# Mutating a minibinder against an Arthrobacter cupin

The binder covered a largely hydrophobic surface of a cupin domain-containing protein from Arthrobacter. This surface was made mainly of β-strands, bordered by loops and a short helix bearing an exposed phenylalanine.

Target sequence: MTYQTMSFDSLRPASGAAVFHGSEHGAHASFFVNSRGAERHRHPYEEIFVLLDGEIDFIIDGESGHAASETVIVIPAHTWHEFTATSADGVKMVNIHPVAQMQTEWAR

The starting design had 72 residues and three helices: SRPWEDDDAYADFSLEELLDFLDAMERVLDRLEAAQAPADPDDDGGFLAGIIAILYRIADQFRRWIRALMRR

Predicted complex (target, then binder):
């Protein structure tokens, strides 16, 4: 499985998602306030999107998909991904990086 | 620099943007907590609990930014 999406109504423990433990260094989280999207990139670790408001079209590992608010997306390590907001006011989301410092490889 | 641990970072956001984001965060937190109940006392490091903890930390920072803007 190249990626996972989980609606808040269907969240279950350990359903393909990595167990997320707090660490002394914590996780680096970023947030998007009415973002239009992000260009194709990948990380050497798993990334978690928590969609708070709005909607996105995404391409993850070459596969297109759509996600609305109240959805969690788990993107595996080393997986190319990009997204674009399809809602008029952009998307509000939190991106969780389970590492102390972000590492990003941009496609271009 | 850096987002939620920098008290000056709120200069990049309007009060309306901070309030809208915090409102969305609180809605999501309510939904995630409802999905988590009843709590498993032995599951301190679960996936959902980790997400909730991070969201609370971010919400606390947004509340601090909002208070700072309202004092201006």
């Amino acid at each position: 499985m190249t990626y996972q999406t989980m609606s808040f109504d269907s969240l279950r423990p350990a359903s393909g998602a990595a167990v997320f433990h707090g660490s002394e260094h914590g996780a680096h989280a970023s947030f998007f306030v009415n973002s239009r999207g992000a260009e194709r990139h990948r990380h050497p670790y798993e990334e978690i999107f928590v969609l708070l408001d709005g909607e996105i079209d995404f391409i993850i590992d070459g596969e297109s998909g759509h996600a609305a608010s109240e959805t969690v997306i788990v993107i595996p390590a080393h997986t190319w991904h990009e997204f674009t907001a399809t809602s008029a006011d952009g998307v509000k989301m939190v991106n969780i990086h389970p590492v102390a410092q972000m590492q990003t490889e941009w496609a271009r | 620099s850096r987002p939620w641990e920098d008290d000056d970072a709120y200069a990049d956001f309007s009060l309306e943007e901070l309030l809208d984001f915090l409102d969305a965060m609180e809605r999501v937190l309510d939904r995630l907590e409802a999905a988590q109940a009843p709590a498993d006392p032995d599951d301190d490091g679960g996936f959902l609990a980790g997400i909730i903890a991070i969201l609370y930390r971010i919400a606390d920072q947004f509340r601090r930014w909002i208070r700072a803007l309202m004092r201006r």

All structures and effects described here were computed, and none was confirmed by experiment. Each mutant was compared with the parent sequence, the best design up to that point, which was kept unless a mutant improved on it.

## Ala24→Lys and Asp44→Ala

This pair weakened predicted binding. In helix 2, Ala24 had rested against target Leu52, and lysine also reached target Asp53. The binder shifted, its Arg27 losing a salt bridge to Asp53 while its Asp20 gained one to target Lys92. Loop position 44 made no lasting contact in either form.

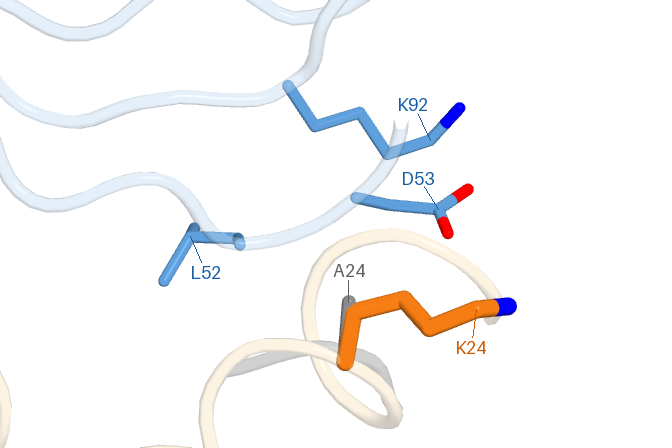
Ala24→Lys by target Leu52, Asp53 and Lys92, with the parent overlaid on the new pose (old side chain gray, new orange, target blue). Each close-up shows one of several predicted models, with close polar atoms joined by dashes; the description keeps to bonds found in a majority of the models.

## Ala24→Lys and Asp42→Ser

The predicted effect was negative. The same salt bridges were exchanged, binder Asp20 approached the like-charged target Asp53, and binder Val28 and Arg31 left target Phe8. Loop position 42 stayed clear of the target, making lysine the likelier cause.

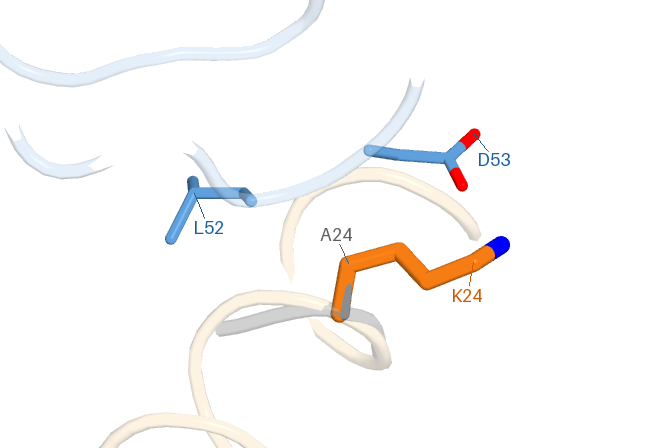
Ala24→Lys by target Leu52 and Asp53, with the parent overlaid on the new pose.

## Val28→Leu

This mutant was a far poorer predicted binder. Val28, in helix 2, had fitted against target Phe8 and Leu52. With leucine no reliable pose emerged, suggesting that the site lacked room for a longer side chain.

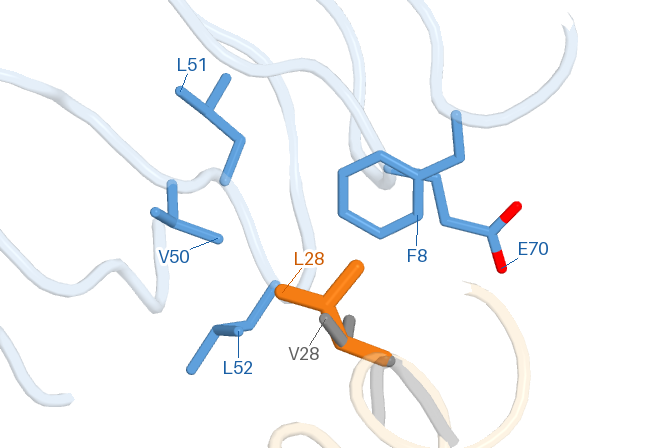
Val28→Leu placed on the parent's pose, near target Phe8, Val50 and Leu52.

## Pro3→Val and Phe13→Glu

Together these were predicted to be harmful. Both original loop residues had touched target Phe31. Valine made no lasting contact, glutamate kept only target Val33, and the binder moved. A carboxylate probably suited this nonpolar patch poorly, although the mutations were not separated.

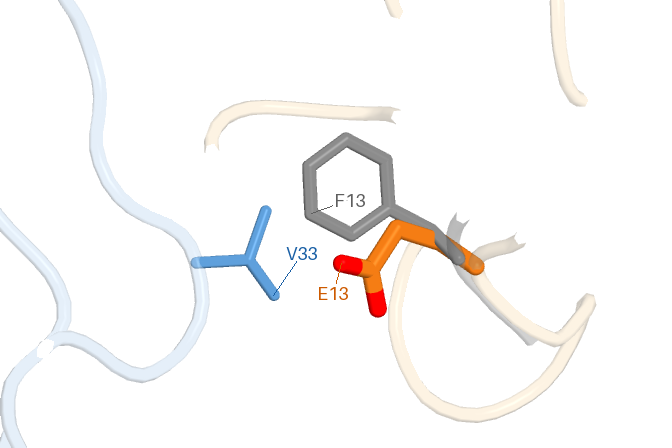
Phe13→Glu by target Val33, with the parent overlaid on the new pose.

## Ala24→Ser

Predicted binding was weaker. Serine only grazed target Leu52, and binder Arg27 traded its salt bridge with target Asp53 for one with target Glu70 as the pose shifted. Like lysine, serine brought a polar group to a site that seemed to prefer a plain methyl.

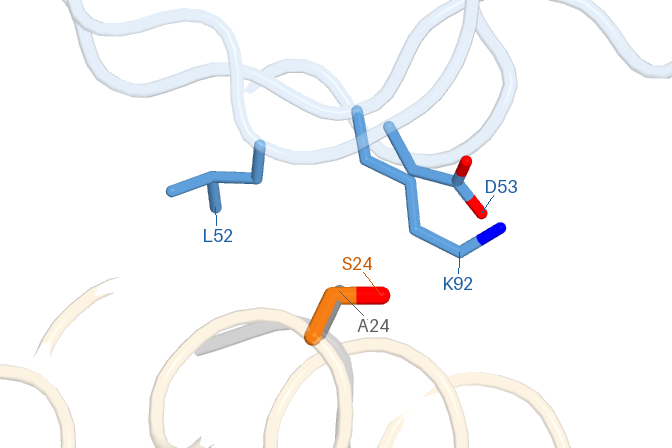
Ala24→Ser by target Leu52, Asp53 and Lys92.

## Phe21→Asn and Leu55→Phe

The predicted effect was strongly negative, and no dependable pose remained. Phe21 in helix 2 had spanned target Phe31, Val33, Leu52 and Lys92, while Leu55 in helix 3 had covered target Val94. Losing the broad ring, crowding Val94, or both could have been responsible.

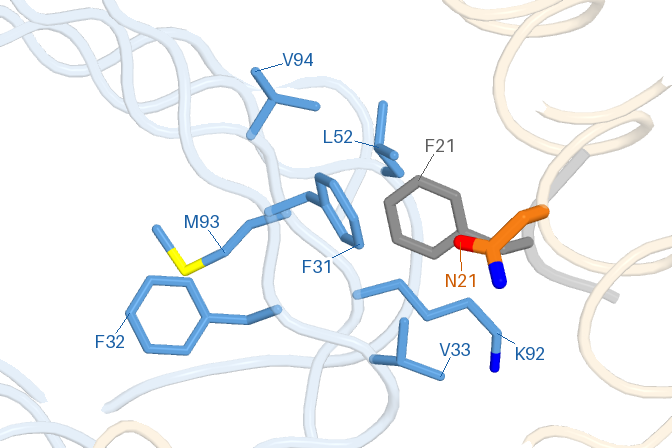
Phe21→Asn placed on the parent's pose, near target Phe31, Val33, Leu52 and Lys92.

## Glu17→Leu

This helix 2 mutation was predicted to be harmful. Leucine settled against target Val33, which glutamate had only brushed. However, the binder shifted and lost its salt bridges from Arg27 to target Asp53 and from Arg31 to target Asp9, apparently outweighing the local gain.

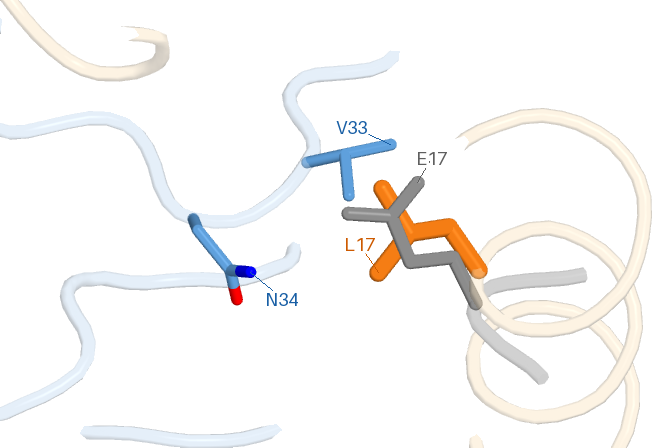
Glu17→Leu by target Val33 and Asn34, with the parent overlaid on the new pose.

## Pro3→Glu and Ile54→Val

Predicted binding was stronger, and this mutant became the parent sequence. Glu3 gave up proline's contact with target Phe31, while the smaller Val54 in helix 3 still met target Phe20 and Ile96. The contacts did not explain the gain or reveal which mutation produced it.

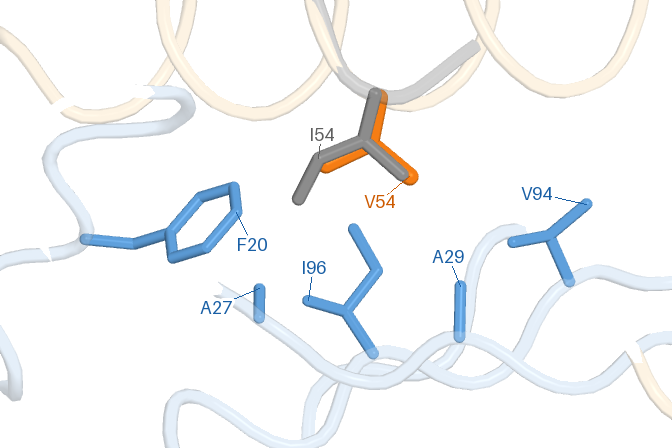
Ile54→Val by target Phe20 and Ile96.

## Phe62→Met

The mutant was a poorer predicted binder. Methionine, in helix 3, still touched target Phe31, but a flexible chain probably matched that ring less well than another aromatic ring had.

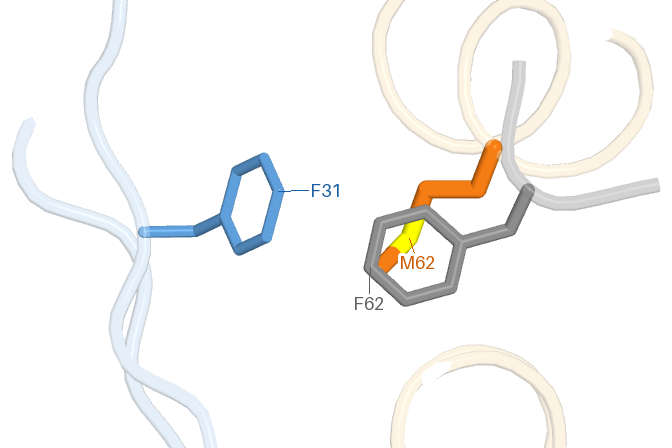
Phe62→Met by target Phe31.

## Phe13→Pro and Arg57→His

These mutations weakened predicted binding. Proline retained target Val33 but not Phe31. In helix 3, His57 skimmed target Gln4 and Met6, where arginine had made no lasting contact. The pose shifted, separating binder Val28 from target Phe8 and binder Arg31 from target Asp9. Either mutation could have contributed.

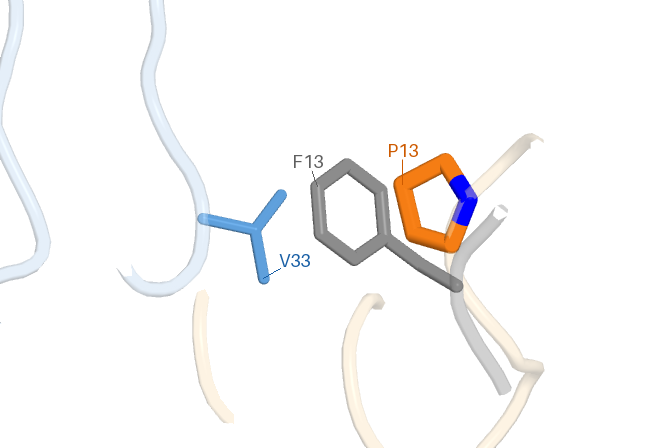
Phe13→Pro by target Val33, with the parent overlaid on the new pose.

## Gly50→Ala

The predicted effect was negative. Glycine in helix 3 had lain lightly against target Phe20 and Gly22, and alanine pressed on Phe20. Although alanine usually stabilizes helices, this close approach may have left too little space for its methyl group.

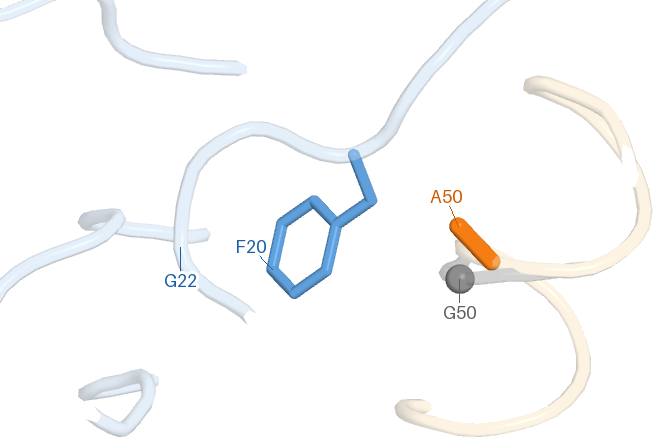
Gly50→Ala by target Phe20 and Gly22.

## Ala35→Leu

This mutation was predicted to be helpful and entered the parent sequence. Alanine in helix 2 had scarcely reached target Phe8, whereas leucine lay against the ring, probably burying more of its surface. Binder Glu5 also gained a hydrogen bond to target His28.

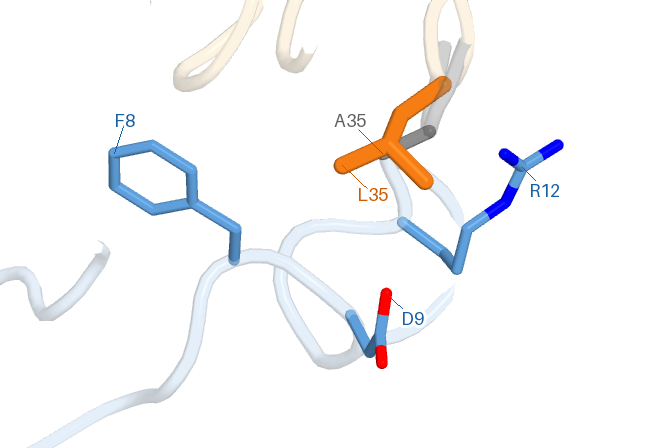
Ala35→Leu by target Phe8, Asp9 and Arg12.

## Asp42→Ser

Alone, this mutation was predicted to be harmless but brought no advantage, so it was not kept. Neither side chain engaged the target from this loop.

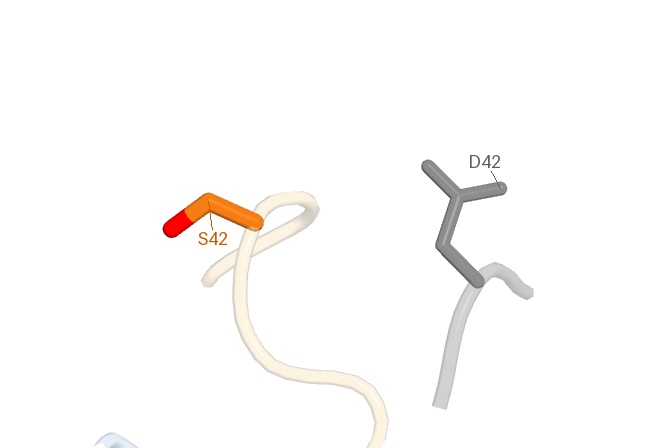
Asp42→Ser, with the parent overlaid on the new pose and no target residue close enough to draw.

## Glu5→Arg and Phe47→Ser

Predicted binding was much weaker. Phe47 in helix 3 had filled a pocket lined by target Met6, Leu11, Ala18, Val19, Phe20, Ile48, Val72 and Val74. Serine instead hydrogen-bonded to the backbone of target residues 20–22, and the pose shifted. Emptying the pocket was a plausible cause, but Arg5 in helix 1 also lost glutamate's contacts with target His28 and Met102.

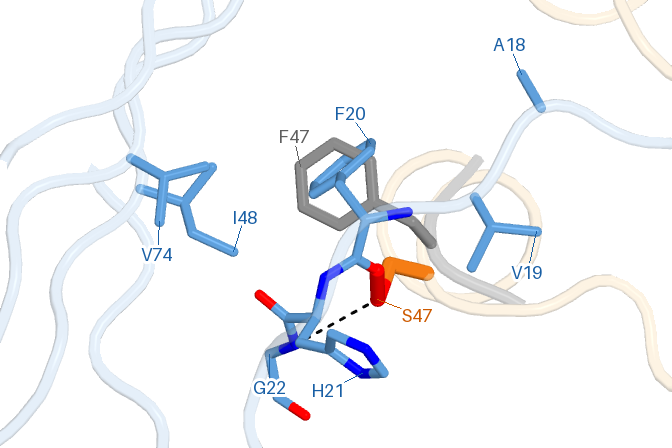
Phe47→Ser by target Ala18, Val19, Phe20, Ile48 and Val74.

## Trp4→Pro and Ile58→Leu

The pair had a positive predicted effect and was carried forward. In helix 1, Pro4 met target Phe32, whereas tryptophan had touched Phe31. In helix 3, Ile58 had contacted target Ala29, and leucine extended to Phe31 and Val94 as well. Binder Arg2 gained a salt bridge to target Glu39, while binder Glu5 left target His28. Fuller coverage of the strands may have helped, but neither mutation was tested alone.

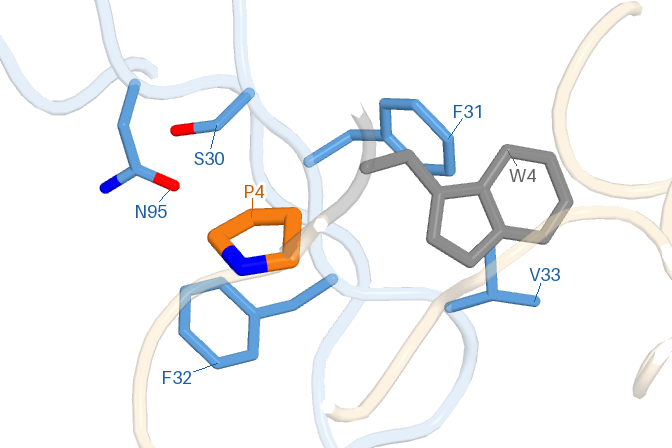
Trp4→Pro by target Phe31, Phe32 and Val33.

## Asp6→Glu and Phe13→Tyr

Predicted binding was essentially unchanged, and the parent sequence stayed. Glu6 in helix 1 newly reached target Met102 and hydrogen-bonded to target Thr104. Tyr13 touched target Phe31 and Val33, where phenylalanine in this parent met only Val33. Loss of the salt bridge from binder Arg2 to target Glu39 may have offset these additions.

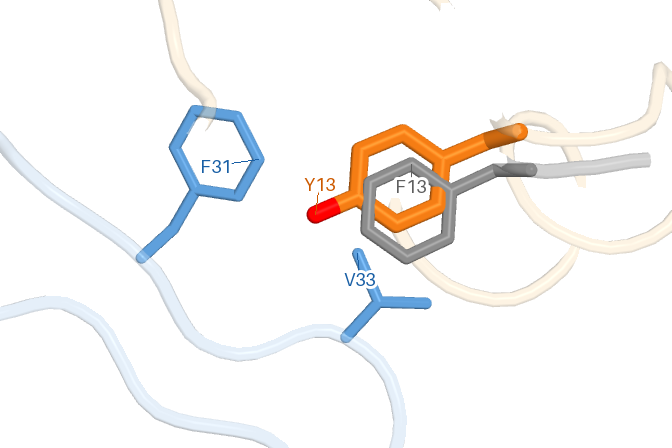
Phe13→Tyr by target Phe31 and Val33.

## Ala24→Lys and Asp42→Ser

In the updated parent, this pair gave a poorer predicted binder. Lysine left target Leu52 for Asp53 and Lys92, while binder Arg2 lost target Glu39 and binder Leu58 lost target Ala29. Because Ser42 alone had been neutral in an earlier parent, lysine was probably responsible.

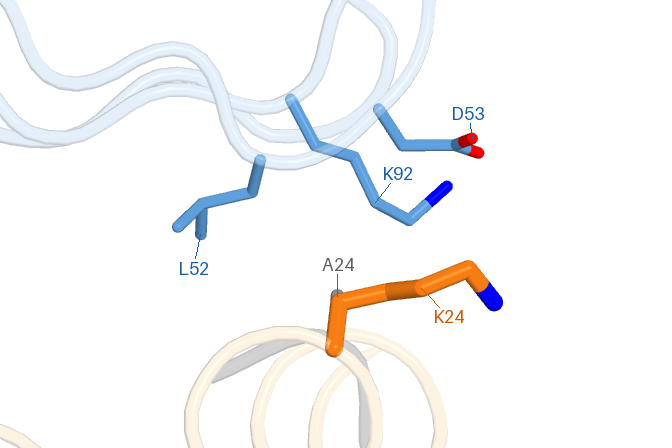
Ala24→Lys by target Leu52, Asp53 and Lys92.

## The final design

The best design carried Pro3→Glu, Trp4→Pro, Ala35→Leu, Ile54→Val and Ile58→Leu. It was a far better predicted binder than the starting design, with a confidently modelled interface.

Final sequence: SREPEDDDAYADFSLEELLDFLDAMERVLDRLEALQAPADPDDDGGFLAGIIAVLYRLADQFRRWIRALMRR

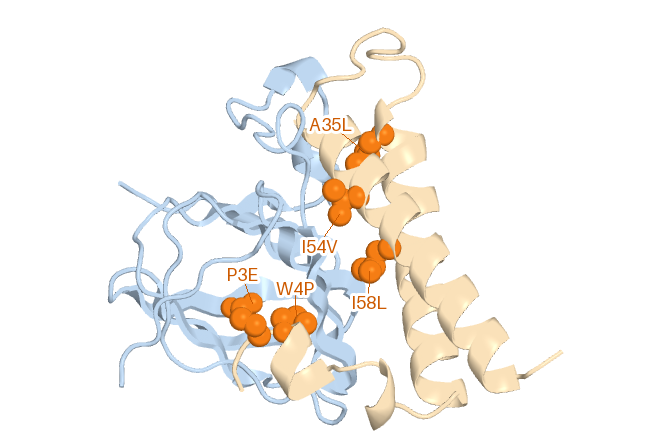
The final complex, with the target pale blue, the binder pale orange and side chains that differ from the start as orange spheres.

## What the target wants from a binder

The predictions favored closely fitted hydrophobic side chains across three regions. Target Phe8 was covered by binder Val28, Leu32 and Leu35, with leucine preferred to alanine at 35. The pocket beside target Phe20 held binder Phe47, with Val54 nearby. The strand surface around target Phe31, Leu52 and Val94 took the binder's aromatic Phe21, Phe62 and Trp65 and aliphatic Leu55 and Leu58. At the edges, binder Arg31 paired with target Asp9 and Glu70, and binder Arg2 with target Glu39.

The predictions disfavored extra bulk at binder positions 28 and 50, lysine or serine at 24, leucine at 17 and methionine at 62. Removing the ring at 13, 21 or 47 also fared poorly, although only paired mutations tested this. Added contacts were predicted to help in some mutants, but not when they came with a shifted pose and broken salt bridges.